Nanobody variants against a bacterial NUDIX hydrolase

The nanobody covers a surface of strands and loops on a bacterial NUDIX hydrolase, where a stretch of mostly small, nonpolar side chains and accessible backbone lies beside a charged patch. All structures and binding outcomes here come from computation, and none has been measured experimentally.

Target sequence: MADYISYIRGMVGHDMVIMTAACAVIEDENGRILLQKRPDGKWGLPGGIAELGEALHETAERETLEETGLRVRADKLIGIYSRYSAVCANGDKIQPMVALFSAEVMGGELYADGGETLELRYFGRDEIPEIYCLQHRDMITDYFTGNTGFYR

Starting nanobody: QVQLVESGGGLAQAGGSLRLSCAASGRTISIYTMAWFRQPPGKEREFVAAGERGGGKTYYADSVKGRFTISRDNAKNTVYLQMNSLKPEDTAVYYCAAGYSDKNDPIVFFDYWGQGTQVTVSS

Computed backbone of the complex, before any changes:
């Protein structure tokens, strides 16, 4: 199944595009949040690009299952993170717009695939490791304020 | 965490060739997408070429495709840009950059940049 980025690039070529995405914050019983370790040693929240026909909470739930093995239900919208830029491997520019949700674990078992995700681990607010991009860093910082309704 | 230093720039004649090098230290380049960008005089920095980690796909801006080749030598922790059939419009400061991308996520955050090396192509 072709991903949405490949689909839109087939239509618009190299023009800059907005990409809509969603991420999930998942707490354990001690208030620590689940992060994914990348091969570069940096960490991030589970999440990814929305597919056509998905609501953003469904994107967060689907990507979490795929990346962590956990089945989750989105609970609250924490914020929208929209003024960030990124570059694809081929040099094309995109603007990722991310909805961040808190999510409740409904089942499943944590599973790191050993390739793109080296480790899955819960971290407390004073233990947050190096986060791979500013967008995720801002989301995590906002989450730990205990507030919602962020727009960035 | 990764330090990048470009070399090999200079003056070339139109139709000539140059080879740029980007030496990395601090961390192996084997896990990074490595790229070259350039900033022509008075213009915004633009993408030139990239190579995915592990000897994967290479990408080229349309303006350099067929003339420029990106390559890497993981043992030397070095990336190269072979520039052939140079044109005056290739005149720019060339920057080496490194970033990680997931195979399922095409987005690269180029966290590490060199200081740049000047390439000048005279007619």
């Amino acid at each position: 199944m072709a991903d949405y980025i490949s689909y839109i690039r087939g239509m618009v070529g190299h023009d800059m595009v907005i990409m809509t995405a969603a991420c999930a914050v998942i707490e354990d019983e001690n208030g620590r949040i689940l992060l994914q370790k990348r091969p570069d040693g940096k960490w991030g929240l589970p999440g990814g690009i929305a597919e056509l026909g998905e609501a953003l909470h469904e994107t967060a739930e689907r990507e979490t299952l795929e990346e962590t093995g956990l089945r989750v239900r989105a609970d609250k919208l924490i914020g929208i993170y929209s003024r960030y830029s990124a570059v694809c491997a081929n040099g094309d520019k995109i603007q990722p717009m991310v909805a961040l949700f808190s999510a409740e674990v409904m089942g499943g078992e944590l599973y790191a695939d050993g390739g793109e995700t080296l480790e899955l681990r819960y971290f407390g607010r004073d233990e947050i490791p190096e986060i791979y991009c500013l967008q995720h860093r801002d989301m995590i910082t906002d989450y730990f304020t205990g507030n919602t309704g962020f727009y960035r | 965490q990764v330090q990048l230093v470009e070399s090999g720039g200079g003056l070339a004649q139109a139709g000539g060739s140059l080879r740029l090098s980007c030496a990395a230290s601090g961390r192996t380049i084997s896990i990074y997408t490595m790229a070259w960008f350039r900033q022509p005089p008075g213009k915004e920095r633009e993408f030139v070429a990239a190579g995915e980690r592990g000897g994967g796909k290479t990408y080229y801006a349309d303006s350099v495709k067929g003339r420029f080749t990106i390559s890497r030598d993981n043992a030397k922790n070095t990336v190269y840009l072979q520039m052939n059939s140079l044109k005056p419009e290739d005149t720019a400061v060339y920057y080496c950059a490194a970033g990680y991308s997931d195979k399922n996520d095409p987005i690269v955050f180029f966290d590490y940049w060199g200081q740049g090396t000047q390439v000048t192509v005279s007619s």

Numbering is sequential along each chain, with no antibody scheme, and residues belong to the binder unless marked as the target's. At the start, CDR3 makes backbone hydrogen bonds with target V87 and A89, while framework F47 and CDR2 Y59 sit around target N90. All three CDRs reach the charged patch, which includes target R38, D40, K42 and E116. Each variant is built on the best design so far and compared with it.

1. P106G, in CDR3, is favored by the calculation. Proline lies against target I5 and C88, and glycine gives up both contacts while keeping the backbone hydrogen bond to target A89. D102 also stops packing against the like-charged target E116. The gain may come from a freer loop backbone, since no contact is added. P106G is carried forward.

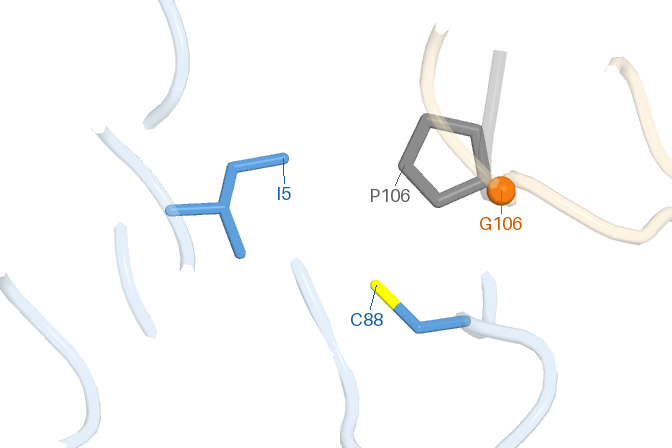
P106G beside target I5 and C88, with the old side chain in gray, the new one in orange and target residues in blue. The close-ups each come from a single predicted structure, whose polar contacts are dashed; the text goes by what most predictions agree on, which may be fewer bonds.

2. Y100I+F110W is expected to be a weaker binder. In CDR3, isoleucine still covers target R38, P39 and D40, and its backbone bonds to that arginine, but tyrosine's hydrogen bond to target E116 is gone. Tryptophan meets target V87 as phenylalanine does. In CDR1, I31 gains contact with target P39 and R27 loses its bond to the target D40 backbone. The lost polar contacts may outweigh the gains, though neither edit is isolated.

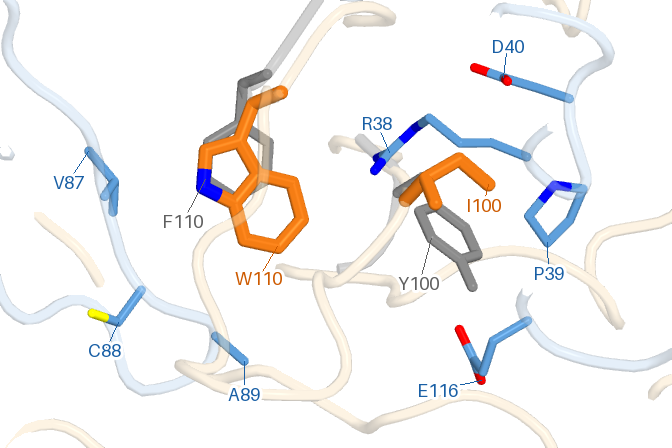
Y100I+F110W with target R38, P39, D40, V87 and E116.

3. The calculation disfavors G106F+I107Y. The new CDR3 phenylalanine reaches target A2 and I5, and the tyrosine adds target A86 to the existing contact with target I94. Position 106, however, loses its backbone bond to target A89. Two adjacent rings may keep the loop from settling against the target, despite the extra packing.

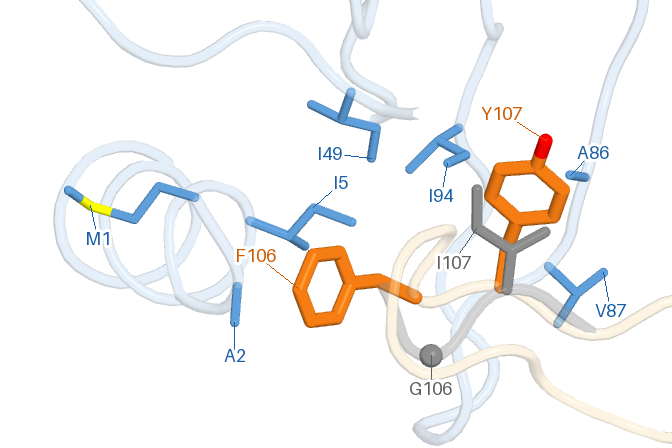
G106F+I107Y among target A2, I5, A86 and I94.

4. R27Y+A50I is expected to be a far weaker binder, and it cannot be placed reliably on the target. Before the edits, R27 in CDR1 bonds to the backbone of target P39 and D40, while A50 in CDR2 only grazes target A89. Loss of arginine's hydrogen bond donors or crowding by the branched isoleucine could be responsible.

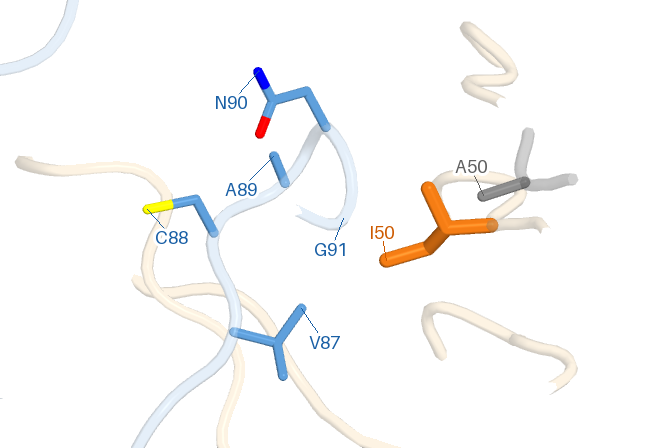
A50I beside the target stretch from V87 to G91.

5. D102R+I107F is disfavored by the calculation. In CDR3, arginine removes a negative charge near target E116, packs against that residue and forms a salt bridge with target E67. Phenylalanine keeps target I94 and adds target I49 and A86. These contacts look helpful and do not explain the result.

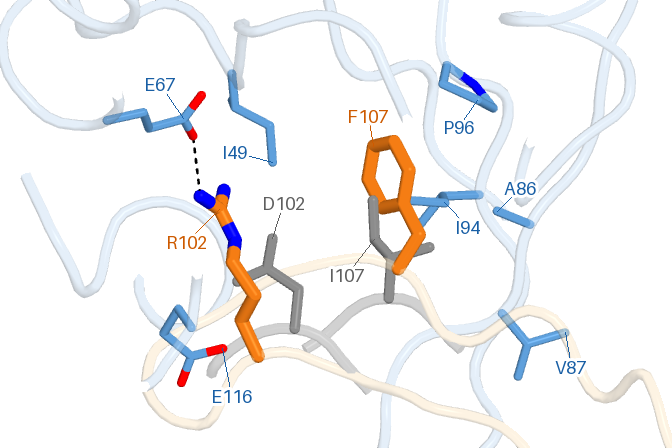
D102R+I107F with target I49, E67, A86, I94 and E116.

6. The calculation strongly disfavors Y100R+V108A and finds no dependable binding arrangement. The edits remove the ring that lies on target R38, P39 and D40, along with its hydroxyl bond to target E116, and shorten the valine that meets target A89. Alanine also suits an extended backbone less well than valine, which might loosen the pairing with target V87.

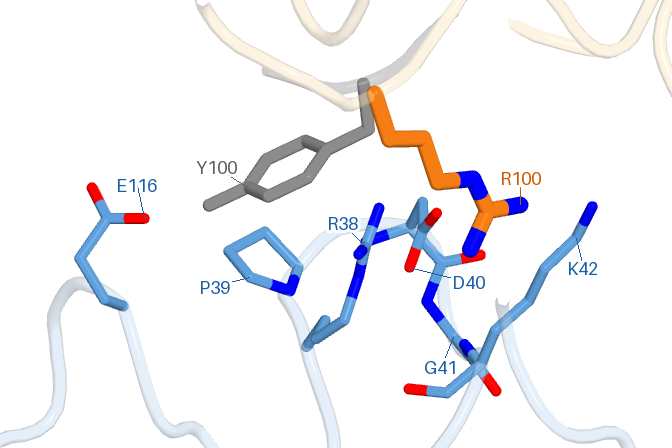
Y100R laid onto the earlier design's pose, near target R38, P39, D40, K42 and E116.

7. Y32F+Y100F is expected to be a much weaker binder, and its position on the target becomes uncertain. Each edit removes only a hydroxyl. Y32 in CDR1 has just a marginal contact with target D40, whereas Y100 hydrogen bonds to target E116. That makes the Y100 hydroxyl the likelier cause, although a role for Y32 cannot be excluded.

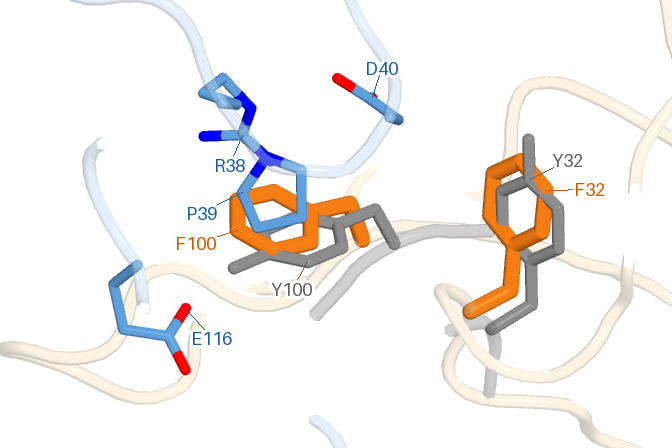
Y32F+Y100F near target R38, P39, D40 and E116.

8. K103P+F110Y is expected to be a stronger binder. Proline keeps lysine's packing against target E116 and may stiffen CDR3. Tyrosine retains the ring contact with target V87 and adds a hydrogen bond to the target A89 backbone. D102 no longer sits near the like charge of target E116, while E52 loses its packing and G106 its backbone bond with target A89. Either edit could supply the gain, and both are carried forward.

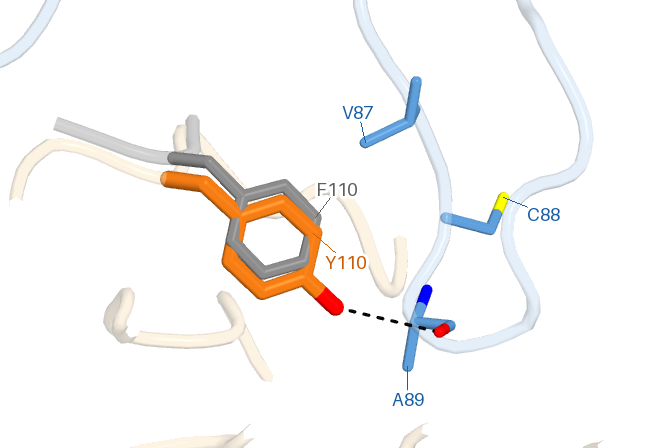
F110Y beside target V87, C88 and A89.

9. R53N+V108Y is heavily disfavored by the calculation, which yields no trustworthy complex. Asparagine cannot reproduce the salt bridge from R53 in CDR2 to target E116. V108 pairs with the backbone of target V87 and rests against target C88, a close approach that may leave too little room for tyrosine.

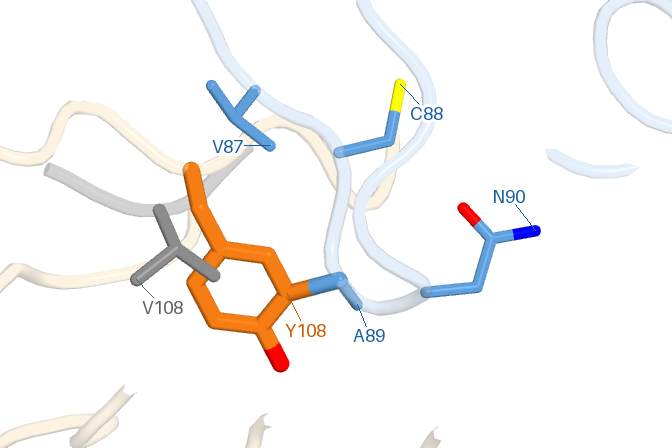
V108Y alongside target V87, C88, A89 and N90.

10. With P103Y+Y110V, the nanobody is expected to be a far weaker binder, and its new contacts cannot be assigned with confidence. The edits remove the proline against target E116 and the tyrosine that spans target V87 and A89. Valine has neither the reach nor the hydroxyl of tyrosine, and losing proline may also relax the loop.

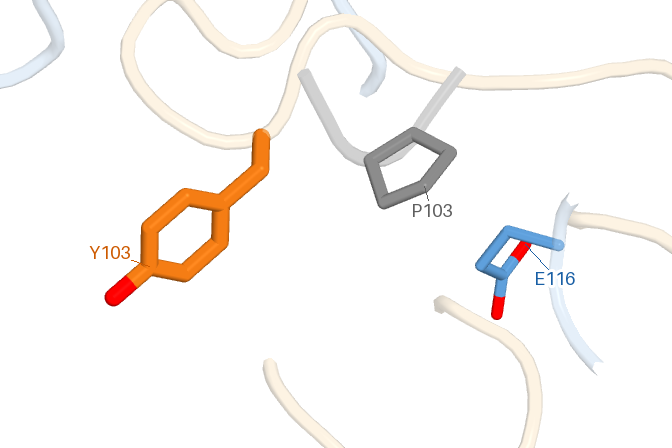
P103Y laid onto the earlier design's pose, next to target E116.

11. R27N+D105I is strongly disfavored by the calculation. The shorter asparagine loses arginine's bond to the target D40 backbone and finds no lasting partner. In CDR3, isoleucine adds target G48 to aspartate's contact with target I49. E52 regains target A89, but I107 loses a contact with target M19. The added nonpolar packing may be a poor trade for the CDR1 hydrogen bond.

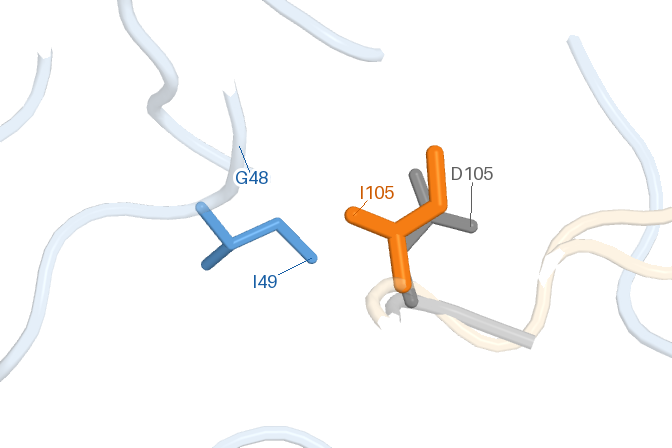
D105I beside target G48 and I49.

12. Y100K+I107W is expected to be a much weaker binder, with no well-defined placement. Lysine could in principle pair with the acidic patch, but it lacks the flat ring that covers target R38, P39 and D40. Tryptophan may be too large where isoleucine fits among target M19, A86 and I94. The two effects cannot be separated.

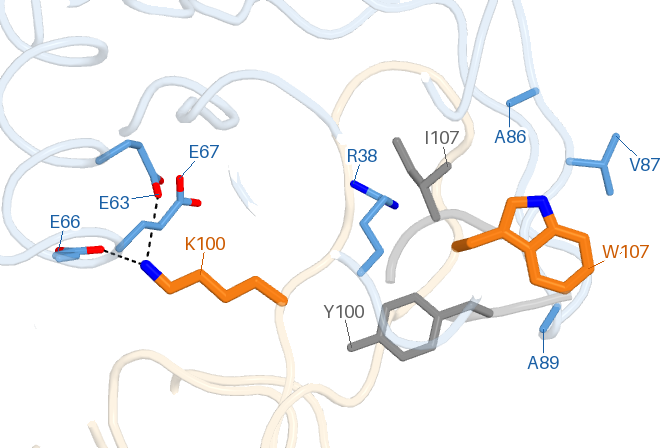
Y100K+I107W with target R38, E63, E66, E67, A86 and V87.

13. F109L, a single CDR3 edit, is strongly disfavored by the calculation. Leucine keeps target Y132 and C133 but loses target A86. Elsewhere, I107 leaves target M19 and Y110 loses its bond to target A89, while E52 gains contact with target A89 and Y112 bonds to target K42. Since leucine is also nonpolar, the site probably prefers the size and flat shape of the ring.

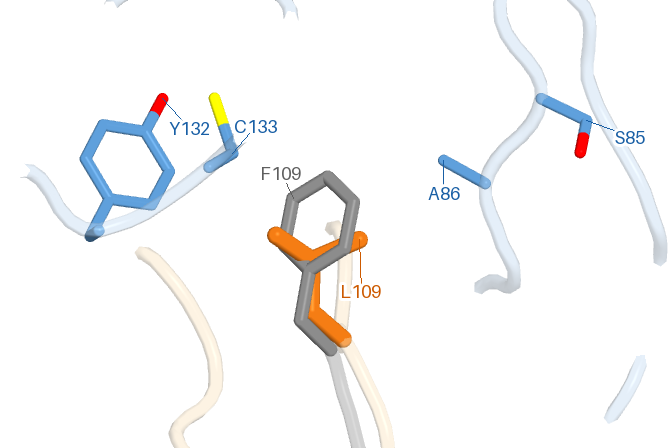
F109L among target S85, A86, Y132 and C133.

14. The calculation favors D102P+D105N. In CDR3, D102 has no stable partner, and proline only brushes target E116. Position 105 moves from target I49 to lie against target N90, where asparagine bonds to the backbone of target A89 and N90. G106 regains its backbone bond to target A89, although Y110 loses its own bond there, P103 leaves target E116 and I107 leaves target M19. An amide can donate hydrogen bonds that aspartate cannot, which may explain the gain, as may a stiffer, less acidic loop. Both edits are carried forward.

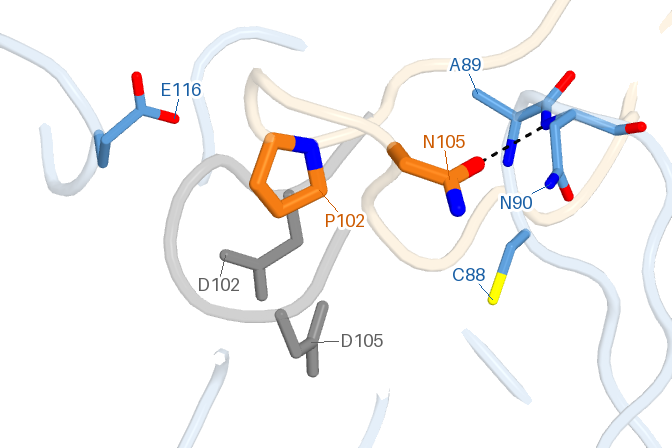
D102P+D105N with the old binder laid onto the new pose, near target C88, A89, N90 and E116.

15. Y59V+Y112D is expected to be a far weaker binder. At the end of CDR3, aspartate turns a glancing contact with target K42 into a salt bridge. In CDR2, valine keeps target N90 but no longer reaches target A89. N105 loses its packing and bonds on that same loop, despite added packing by E52, P103 and V108. Y59 may therefore help organize this region, and the new salt bridge does not rescue the variant.

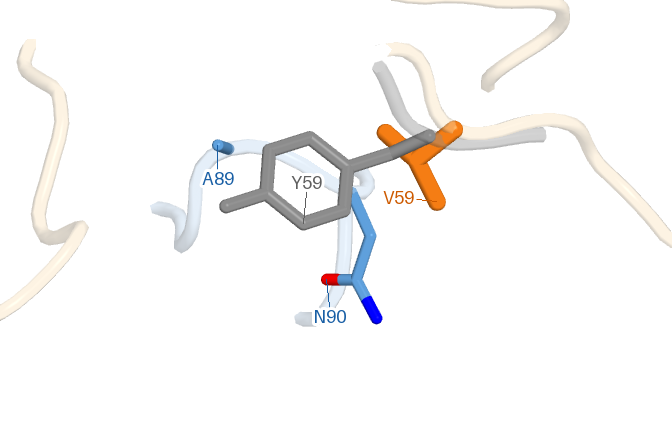
Y59V beside target A89 and N90.

16. The calculation heavily disfavors R53N+Y110L and leaves the binding geometry unresolved. The variant gives up both the charge that pairs with target E116 and the ring against target V87. This is the second large setback involving R53N, but each includes another edit, so its own cost is unknown.

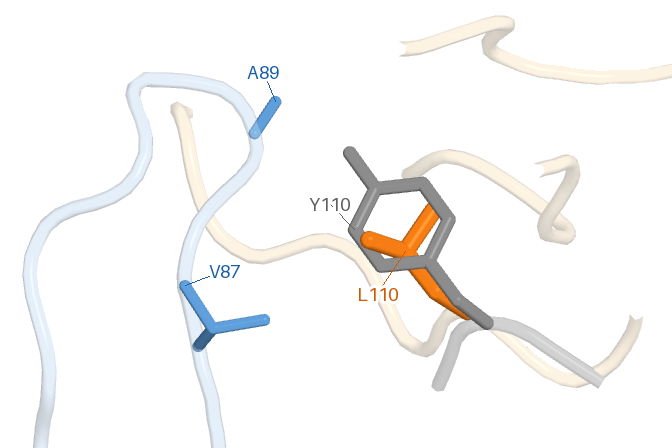
Y110L laid onto the earlier design's pose, near target V87 and A89.

17. F109L, now made in the loop carrying P102 and N105, is again expected to be a much weaker binder. This time leucine keeps all of phenylalanine's partners, target A86, Y132 and C133. Among other shifts, V108 stops packing against target V87 and N105 gains a bond to target N90. Losing target A86 thus cannot explain both F109L results, and a closer fit by the ring is the more consistent inference.

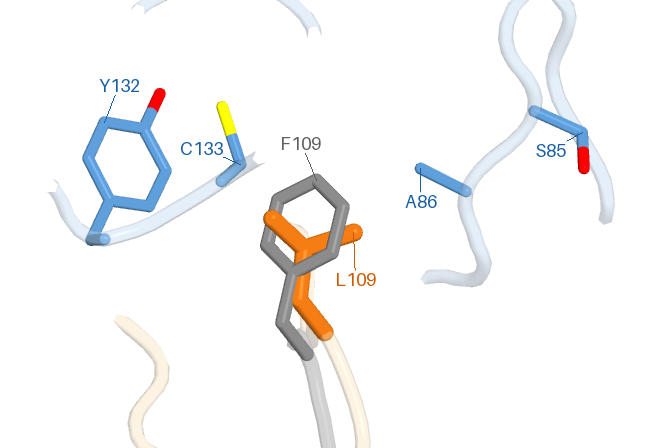
F109L with target S85, A86, Y132 and C133.

18. Y110M is strongly disfavored by the calculation, and no credible complex emerges. In the best design so far, Y110 rests on target V87 without its earlier hydrogen bond. This single edit suggests that the rigid aromatic ring matters in itself, and that a flexible nonpolar chain cannot replace it.

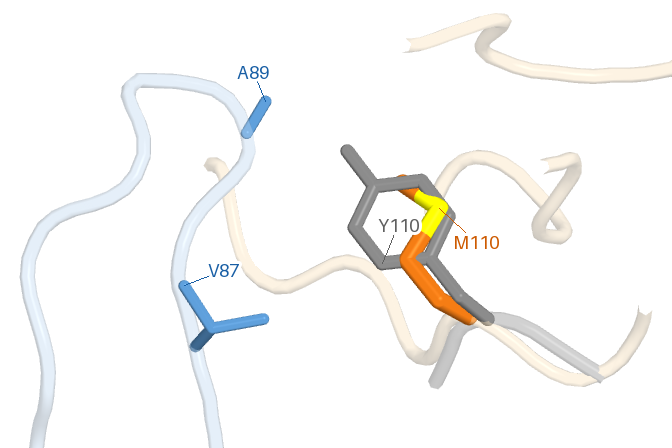
Y110M laid onto the earlier design's pose, beside target V87 and A89.

The best design overall is variant 14, which carries D102P+K103P+D105N+P106G+F110Y. It is expected to be a far stronger binder than the starting nanobody, and its interface is predicted with confidence.

Final nanobody: QVQLVESGGGLAQAGGSLRLSCAASGRTISIYTMAWFRQPPGKEREFVAAGERGGGKTYYADSVKGRFTISRDNAKNTVYLQMNSLKPEDTAVYYCAAGYSPPNNGIVFYDYWGQGTQVTVSS

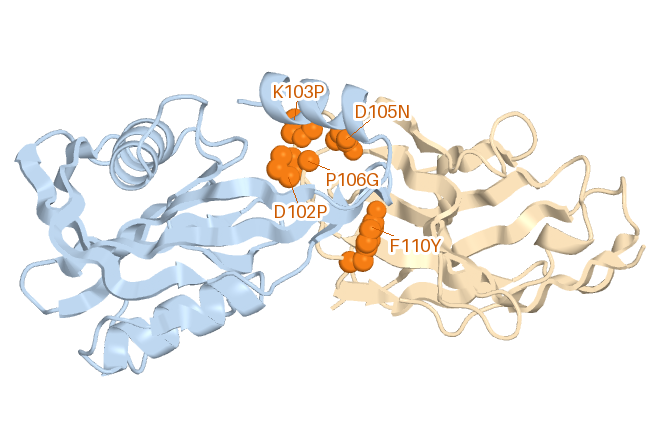
The final complex, with the target in pale blue, the binder in pale orange and side chains that differ from the start as orange spheres.

The predictions favor a CDR3 that follows the target backbone from V87 to N90, with asparagine at 105, glycine at 106 and valine at 108 supplying hydrogen bonds. They also favor phenylalanine at 109 against target A86, Y132 and C133, and tyrosine at 110 against target V87. Single edits support the choices at 106, 109 and 110, while N105 and the prolines at 102 and 103 are supported only as parts of pairs.

On the charged patch, the favored designs keep Y100 across target R38, P39 and D40, with its hydroxyl and R53 both engaging target E116. They also keep R27 on the target D40 backbone, D111 paired with target K42, and F47 and Y59 around target N90. The predictions argue against aliphatic replacements at 109 and 110 and, less directly, against replacing Y100, R27 or R53 or placing large rings at 106 to 108. Variants that add packing or a salt bridge can still be disfavored, so the fit of the loop appears to matter more than extra contacts.